# Substitutions in an antibody Fv against a Dehalococcoidia protein

The target was the pyridoxamine 5'-phosphate oxidase N-terminal domain-containing protein from a Dehalococcoidia bacterium.

Target sequence: MITASLAKFLTDFHKGVLSTRRKNGGSQLSIVTVGLVDDEICFSITERRSKFYNLMRDPICSLLVSQDDWWGYIVVEGEASLQGSFNTDPETLRNLHRTVYRETAGKDHPDWGEFDQAMIDDQRVVVSIEPETVYGTALN

Starting Fv, numbered sequentially along each chain: VH: EVQLQQSGAELVKAGASVKLSCPASGLRSSLSFSHWVKQRPEQGLEWIGRIFPAFGDTKFDPKFQGKATITADTSSNTAYLQLSSLTSEDTAVYYCARSKQVPREYWGQGTTLTVSS VL: DIQMTQSSSSFSVSLGDRVTITCKATEDRSYLRAWYQQKPGSAPRLLISGTSRLRTGVPSRFSGSGSGKDYTLSITSLQTEDVATYYCQQFDLDQVTFGGGTKLEIK

Here is the predicted structure of the unmutated complex.
């Protein structure tokens, strides 16, 4: 469940480090841009072989989101859900991508038609994390 | 643990309407589908439709268009199925199913609906 | 519209048998295919997703395979607890379609 403190932090800060589990058990780290959608932390990825395949195999992941100066941060641990062309109808997926964009960018896209086509062309996938464990120095 | 705790059995007269509920616990995501499935006695599974709770958008099998209405209340983590103009053909067990990682990963115990004349 | 034809409405089987259930879709537009097990009086249980991905907690004697319009569920050594009705299913952009079901019965 998202607390008011966590929700406020995610309104101000969107750059995060995602940790996924590789097949051998090691961690893979990558940068994502996150937004809060309906009490879940969301971001978009391409259908890439690494983190996409890691999450499809093992949805357990960790996400660190930090202030620009790195003095305050939060960490969210939970399971990822993936929504893409392989499991979501085009109308729902389009709406979801647009919603995630608005929450990450803080504004509407200047051309939703071009945006929609880019999401299709890039085979973009929405990742959603329902927080199970939250900690960090920026809570309170 | 995820549990879908469907509402209890219903006995309803033909021509009336009924609203079945499926509150969930252990899974609160509104960014995943909730499905409804019908099973008549000694028959197979029939997909009725589904809702994406965050947006409220629905899809239905054509044979249930006009018969079924699916809604969700994200604050109570509950999906609903409303059936109208009930006939004996609506006598069945109705299951709800929710996704966490894959579609219809979790199922409720079913609600038995009996339609009397 | 996608129709899935299961190979039979019932099979008479013996413990230890190798059992194969086949579904055939009318169209090759969906790659998401699943198998469900349902025992009398219980809700369906997801066994296999994505044609061949075995769900956690499902015994390894179950397997799935297939491509295009044809796919199968196999049980390599039938156990007492495997006596049930099995449904295939696929998801496409417009709707979900279940097969007619295949009931396994002990000889």
């Amino acid at each position: 469940m998202i607390t008011a403190s966590l929700a406020k932090f995610l309104t101000d800060f969107h750059k995060g480090v995602l940790s996924t589990r590789r097949k051998n058990g090691g961690s893979q780290l990558s940068i994502v841009t996150v937004g809060l959608v309906d009490d879940e932390i969301c971001f978009s990825i391409t259908e890439r072989r690494s983190k996409f395949y890691n999450l499809m195999r093992d949805p357990i992941c960790s996400l660190l989101v930090s202030q620009d100066d790195w003095w305050g941060y939060i960490v969210v641990e939970g399971e990822a859900s993936l929504q893409g062309s392989f499991n979501t109808d085009p109308e729902t997926l389009r709406n979801l991508h647009r919603t995630v964009y608005r929450e990450t960018a803080g504004k509407d896209h200047p051309d939703w038609g071009e945006f929609d086509q880019a999401m299709i062309d890039d085979q973009r996938v929405v990742v959603s994390i329902e927080p199970e464990t939250v900690y960090g120095t920026a809570l309170n | 643990e995820v549990q879908l705790q469907q509402s209890g059995a219903e006995l309803v007269k033909a021509g009336a309407s009924v609203k079945l509920s499926c509150p969930a616990s252990g899974l609160r995501s509104s960014l995943s589908f909730s499905h409804w499935v019908k099973q008549r006695p000694e028959q197979g599974l029939e997909w009725i439709g589904r809702i994406f709770p965050a947006f409220g958008d629905t899809k239905f099998d054509p044979k249930f268009q006009g018969k079924a209405t699916i809604t969700a209340d994200t604050s109570s983590n509950t999906a609903y199925l409303q059936l109208s103009s009930l006939t004996s053909e609506d006598t069945a067990v109705y299951y709800c199913a929710r996704s966490k990682q894959v579609p219809r990963e979790y199922w409720g115990q079913g609600t038995t609906l009996t339609v009397s004349s | 519209d996608i129709q899935m034809t299961q190979s039979s409405s019932s099979f008479s089987v013996s413990l230890g048998d190798r059992v194969t259930i086949t579904c055939k879709a009318t169209e090759d537009r969906s790659y998401l295919r699943a198998w469900y097990q349902q025992k009398p009086g219980s809700a369906p249980r997801l066994l296999i997703s994505g044609t061949s991905r075995l769900r956690t907690g499902v015994p390894s004697r179950f397997s799935g395979s297939g491509s295009g319009k044809d796919y199968t569920l196999s049980i390599t050594s039938l156990q007492t607890e495997d006596v049930a009705t099995y449904y295939c299913q696929q998801f496409d952009l417009d709707q979900v379609t279940f097969g007619g079901g295949t009931k396994l019965e002990i000889k």

All structures and binding outcomes here were computed rather than measured.

## Step 1: VH 31 and 55

VH leucine 31 was changed to isoleucine and VH phenylalanine 55 to tyrosine. The leucine had rested against target Val37 and Glu40, with a backbone hydrogen bond to Gln83, and the phenylalanine against target Thr92, Asn95 and Leu96.

The pair was predicted to impair binding severely. The variant could not be placed reliably, so no contacts explained why such conservative substitutions cost so much.

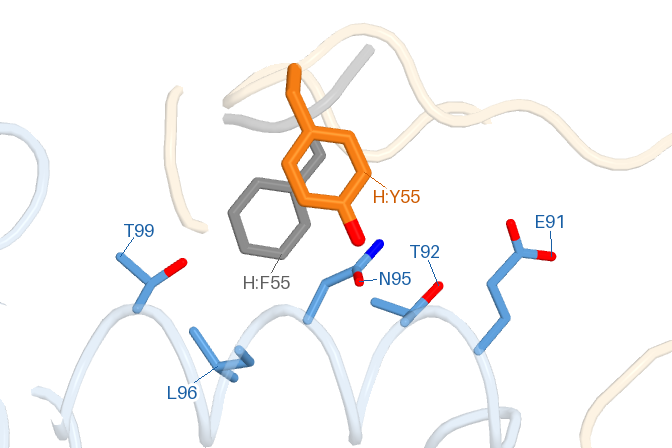
VH phenylalanine 55 (gray) to tyrosine (orange), overlaid on the earlier pose, with target Thr92, Asn95 and Leu96 (blue). Throughout, dashed lines are the polar contacts of just the one model drawn; the text counts only contacts that most of the models share.

## Step 2: VH 33 and 50

VH phenylalanine 33, which touched target Thr88, became leucine, and VH arginine 50, salt-bridged to target Asp89, became glutamate.

The variant came out far behind in the prediction, with no dependable pose. Placing an acid opposite an acid plausibly contributed.

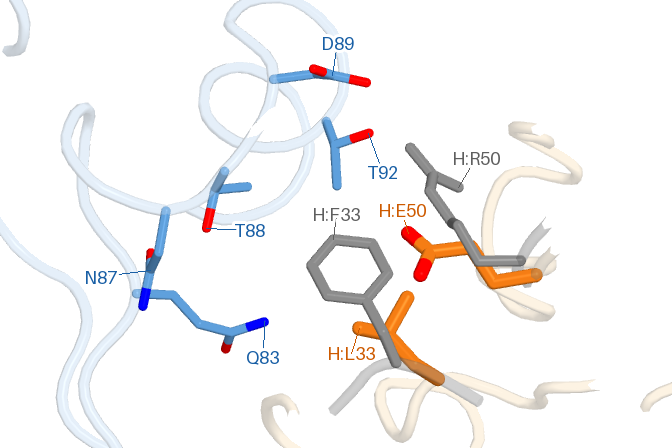
VH phenylalanine 33 to leucine and arginine 50 to glutamate, near target Thr88 and Asp89.

## Step 3: VH 30 and 31

VH serine 30, hydrogen-bonded to target Asp38, became alanine, and VH leucine 31, against target Val37 and Glu40, became valine.

Binding was predicted to weaken greatly, and the binder's position became uncertain. Alanine lacks the hydroxyl, and the shorter valine may have fallen short of leucine's partners.

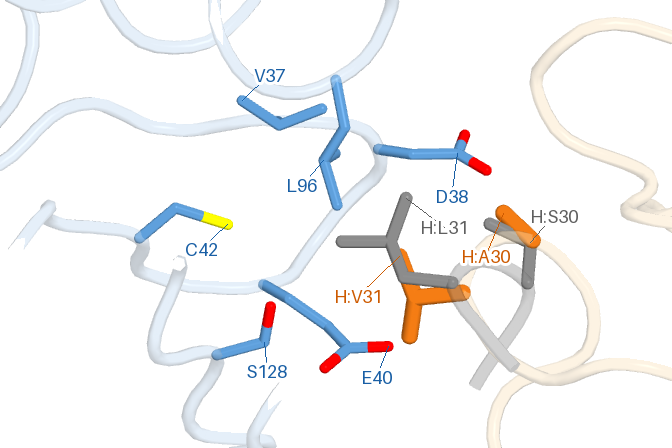
VH serine 30 to alanine and leucine 31 to valine, overlaid on the earlier pose near target Val37, Asp38 and Glu40.

## Step 4: VL 32 and 91

VL leucine 32 was changed to phenylalanine and VL phenylalanine 91 to tyrosine. Both had touched target Asn87, and the leucine also Phe86.

This was predicted to destabilize the complex greatly. No reliable arrangement emerged, although the larger side chains may have crowded this target loop.

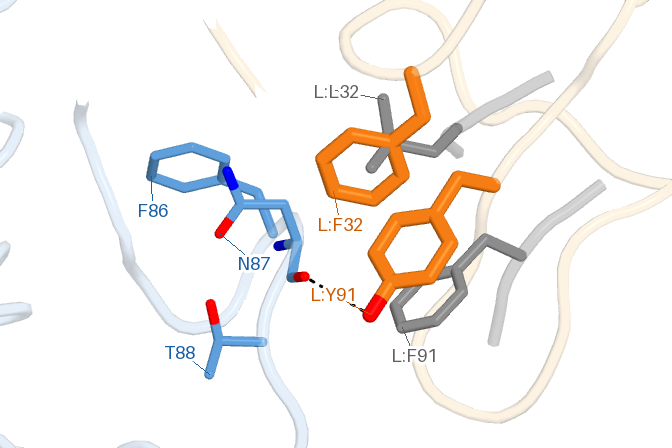
VL leucine 32 to phenylalanine and phenylalanine 91 to tyrosine, beside target Phe86 and Asn87.

## Step 5: VH 54, VL 91 and 93

This step changed VH alanine 54 to lysine, VL phenylalanine 91 to isoleucine and VL leucine 93 to lysine. On the target, the alanine had grazed Asp38, the phenylalanine had leaned on Asn87, and the leucine had brushed Asp89 and Pro90.

The modelled interface improved greatly, and this variant replaced the starting design as the template. VH Lys54 formed a salt bridge with target Asp38, VL Ile91 stayed against Asn87, and VL Lys93 made a backbone-to-backbone hydrogen bond with Thr88, while VH Phe55 lost contact with Thr92. Turning marginal contacts into polar bonds probably helped, though no substitution was tested alone.

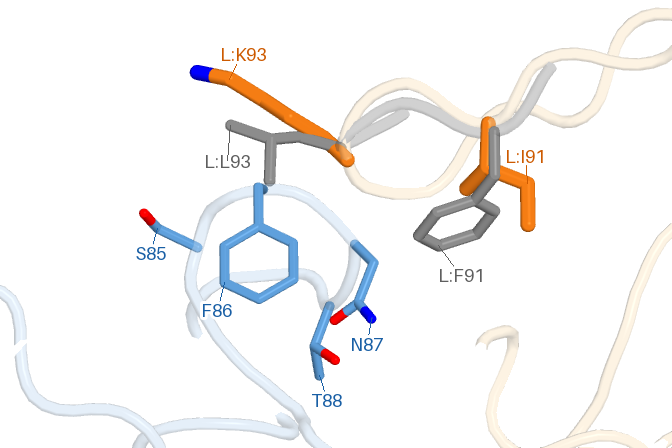
VL phenylalanine 91 to isoleucine and leucine 93 to lysine near target Asn87 and Thr88, with the old binder overlaid on the new pose.

## Step 6: VH 31 and VL 32

VH leucine 31, still contacting target Val37, Glu40 and Gln83, became proline, and VL leucine 32, against target Phe86, became tyrosine.

Predicted binding weakened sharply, leaving no trustworthy pose. Proline restricts the backbone and lacks an amide hydrogen, so it may have distorted CDR-H1.

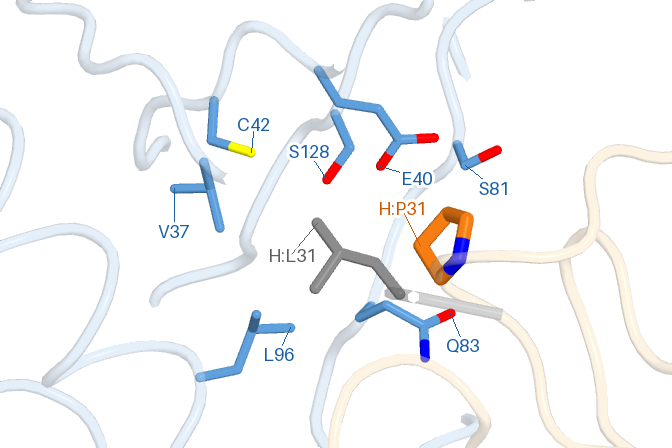
VH leucine 31 to proline, near target Val37, Glu40 and Gln83.

## Step 7: VH 100 and VL 31

VH lysine 100, salt-bridged to target Glu40, became arginine. VL tyrosine 31, against target Phe52, Met56 and Phe86, became phenylalanine.

The variant came out ahead in the prediction and became the template. VH Arg100 bridged both target Glu40 and Glu130 and hydrogen-bonded to Ser81. VL Phe31 retained only Met56, and VL Asp94 lost contact with target Asp89. Arginine's broad guanidinium group can engage several partners at once, which may have outweighed the lost packing.

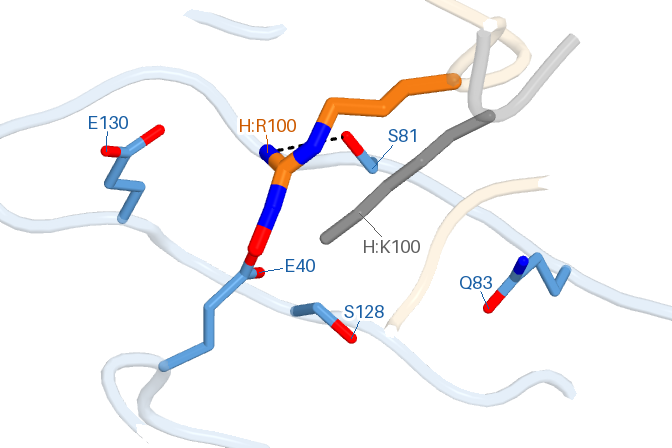
VH lysine 100 to arginine, among target Glu40, Ser81 and Glu130.

## Step 8: VH 33, 50 and 104

In VH, phenylalanine 33 was changed to arginine, arginine 50 to glutamate and arginine 104 to lysine. The ring had touched target Thr88, and the arginines had paired with Asp89 and Glu79, respectively.

The modelled interface deteriorated. VH Arg33 hydrogen-bonded to target Gln83 and Thr88, but VH Glu50 and VL Asp94 both sat near target Asp89. VH Lys104 held no lasting contact, and VL Arg55 took over Glu79. Repulsion around Asp89 probably outweighed the new bonds.

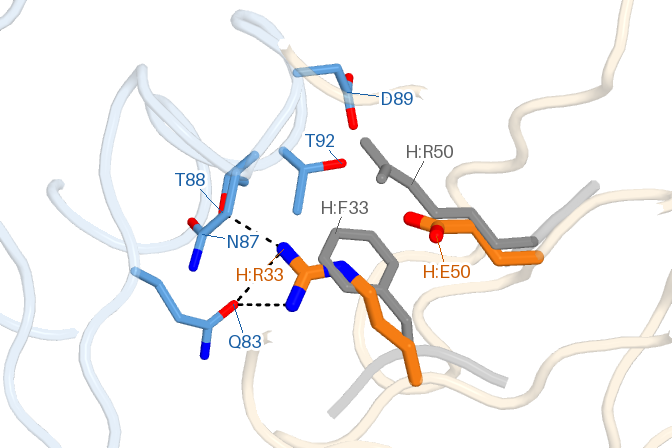
VH phenylalanine 33 to arginine and arginine 50 to glutamate, near target Gln83, Thr88 and Asp89.

## Step 9: VH 32 and 57

VH serine 32, which scarcely reached target Gln83, became tyrosine. VH aspartate 57, hydrogen-bonded to target Thr92 and close to Asp89 and Glu91, became threonine.

The pair was predicted to strengthen binding and entered the template. VH Tyr32 lay against target Glu130 and hydrogen-bonded to it, while VH Thr57 kept the Thr92 bond and touched Glu91. Elsewhere, VH Arg100 bonded to target Ser128, VH Arg104 bridged to Glu130 and VL Arg55 to Glu79, though VH Leu31 lost its Gln83 bond. Both the tyrosine's reach and the removal of a repelling charge plausibly helped.

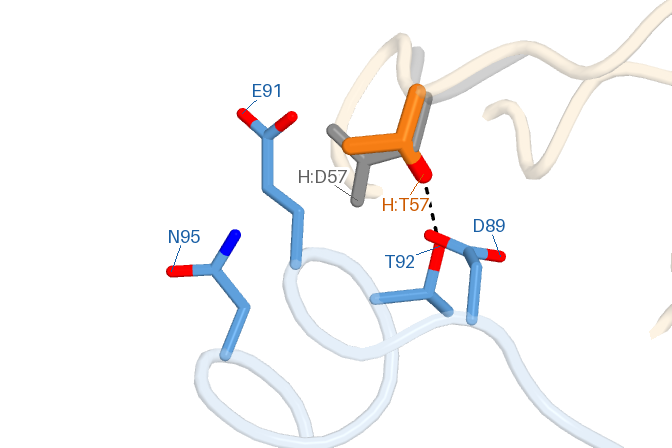
VH aspartate 57 to threonine, beside target Asp89, Glu91 and Thr92.

## Step 10: VH 50 and VL 31

VH arginine 50, paired with target Asp89, became lysine, and VL phenylalanine 31, resting on target Met56, became valine.

This was predicted to impair binding. VH Lys50 kept the salt bridge, but VL Val31 had no steady partner. Lost packing was a likely cause, although lysine may also have been an imperfect stand-in.

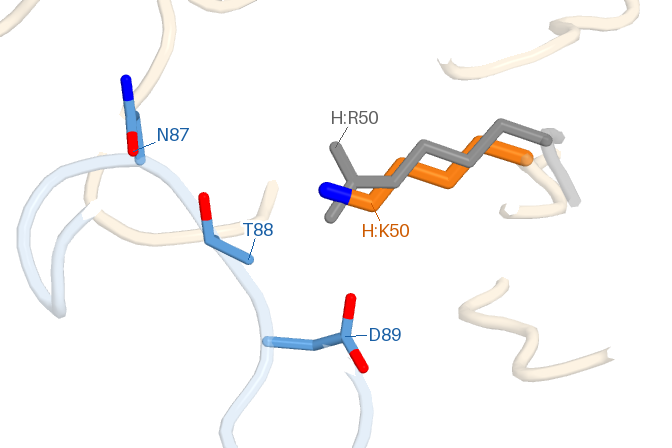
VH arginine 50 to lysine, near target Asn87, Thr88 and Asp89.

## Step 11: VH 33, 50 and 52

In VH, phenylalanine 33 was changed to leucine, arginine 50 to glutamine and phenylalanine 52 to arginine. In the template, both rings lay on target Thr92 and the arginine bridged to Asp89.

The modelled interface deteriorated badly, and the binder shifted. VH Leu33 met target Asn87, VH Gln50 only skimmed it, and VH Arg52 bonded to Gln83. Despite gains around target Glu79 and Ser81, VH Ser29 and Ser30 lost their bonds to target Glu40 and Asp38. Several anchors had apparently been removed together.

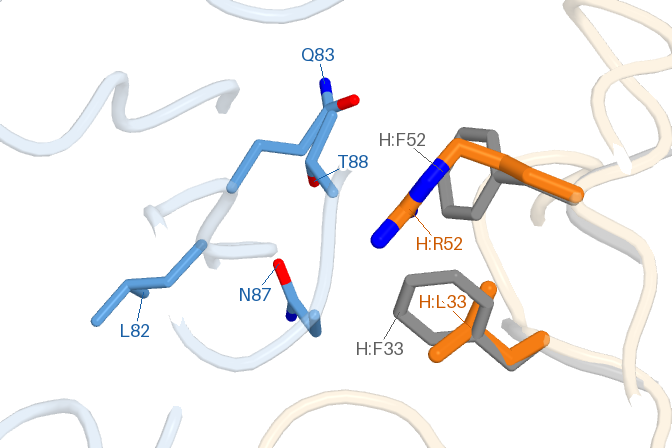
VH phenylalanine 52 to arginine and phenylalanine 33 to leucine near target Gln83 and Asn87, with the old binder overlaid on the new pose.

## Step 12: VH 52 and VL 55

VH phenylalanine 52, against target Thr92, became proline, and VL arginine 55, paired with target Glu79, became lysine.

The variant fell far behind in the prediction. Neither new residue held a contact, and the binder moved, again breaking the VH Ser29 and Ser30 bonds. New salt bridges from VH Arg28 to target Glu130 and VL Arg29 to target Glu47 seemingly could not compensate.

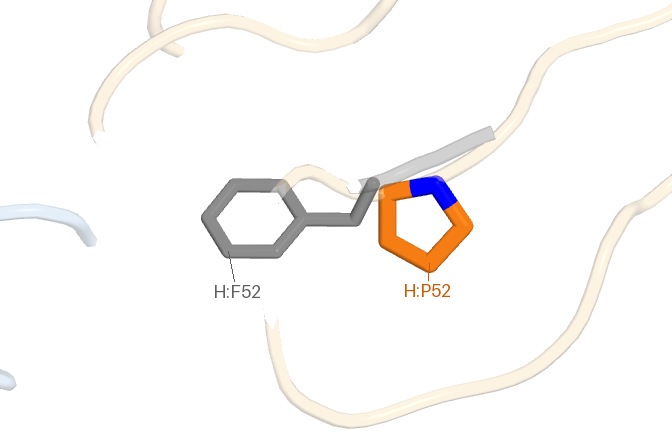
VH phenylalanine 52 to proline, with the old binder overlaid on the new pose.

## Step 13: VH 28 and 103

VH arginine 28, against target Asp39, and VH proline 103, against target Glu79 and Ser81, both became threonine.

Predicted binding was essentially unchanged, so the template stood. VH Thr28 hydrogen-bonded to Asp39, while VH Thr103 touched Glu79 and bonded to Ser81. These bonds may merely have replaced similar ones to water.

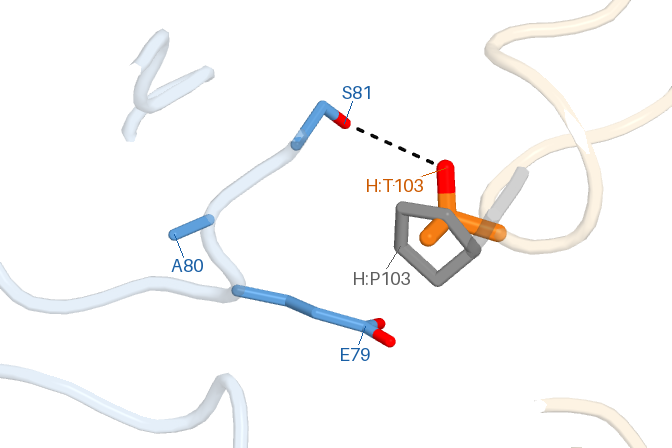
VH proline 103 to threonine, beside target Glu79, Ala80 and Ser81.

## Step 14: VH 28 and 29

VH arginine 28, against target Asp39, became lysine, and VH serine 29, touching and hydrogen-bonded to target Glu40, became threonine.

The variant came out about level in the prediction and was not kept. VH Lys28 only brushed target Met1 and Asp39, VH Thr29 preserved the Glu40 contacts, and VH Ser30 added a backbone bond to Asp38. Keeping the hydroxyl at VH 29 apparently sufficed.

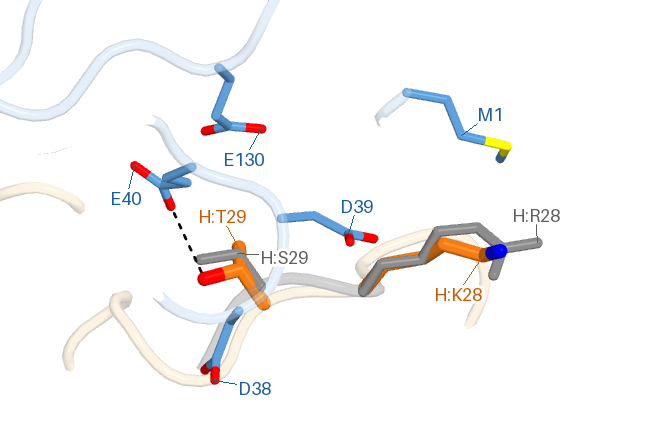
VH arginine 28 to lysine and serine 29 to threonine, near target Asp38, Asp39 and Glu40.

## Step 15: VH 31 and 33

VH leucine 31, against target Val37 and Glu40, became phenylalanine, and VH phenylalanine 33, against target Thr92, became valine.

The pair was predicted to destabilize the complex. VH Phe31 additionally reached target Cys42 and Ser128, but VH Val33 only grazed Gln83. Among other rearrangements, VL Arg55 lost target Glu79 while VL Arg29 gained Glu47. Losing the ring at VH 33 may have cost more than the extra packing returned.

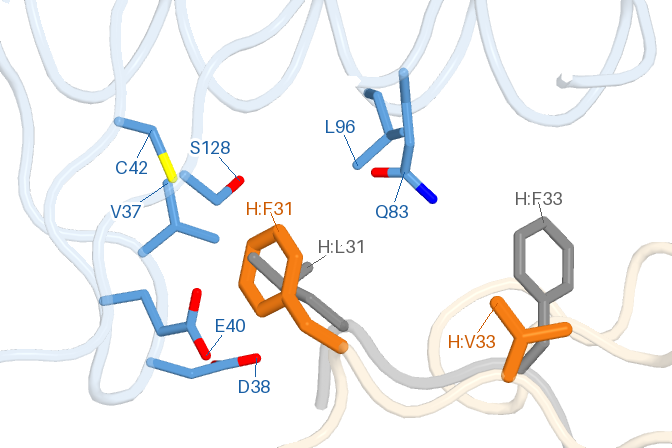
VH leucine 31 to phenylalanine and phenylalanine 33 to valine, near target Val37, Cys42, Gln83 and Ser128.

## What the predictions favored

The best design combined the substitutions of steps 5, 7 and 9. It came out far ahead of the start in the prediction, with a confidently modelled interface.

Final Fv: VH: EVQLQQSGAELVKAGASVKLSCPASGLRSSLYFSHWVKQRPEQGLEWIGRIFPKFGTTKFDPKFQGKATITADTSSNTAYLQLSSLTSEDTAVYYCARSRQVPREYWGQGTTLTVSS VL: DIQMTQSSSSFSVSLGDRVTITCKATEDRSFLRAWYQQKPGSAPRLLISGTSRLRTGVPSRFSGSGSGKDYTLSITSLQTEDVATYYCQQIDKDQVTFGGGTKLEIK

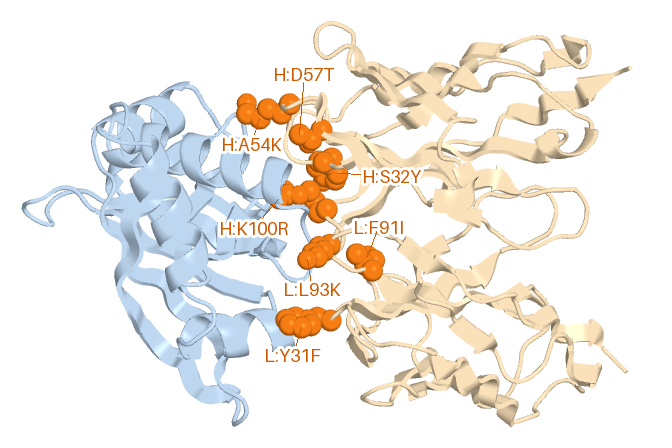
The final complex, with the target pale blue, the binder pale orange and side chains differing from the start as orange spheres.

The predictions favored positive side chains facing this acidic surface: VH Arg50 at target Asp89, VH Lys54 at Asp38, VH Arg100 at Glu40, VH Arg104 at Glu130 and Glu132, VL Arg53 at Asp58 and VL Arg55 at Glu79. Neutral hydroxyl-bearing residues at VH 29, 30, 32 and 57 supplied hydrogen bonds without repulsion.

They also favored phenylalanines at VH 33, 52 and 55 against the target helix around Thr92, leucine at VH 31 against Val37, and a ring at VL 31 against Met56. VH 28 and 103 tolerated the replacements tried.

Disfavored variants put acids near target Asp89, removed those rings, placed proline or β-branched residues at VH 31, or put aromatics at VL 32. Because substitutions always came in groups, each single-position preference remained an inference.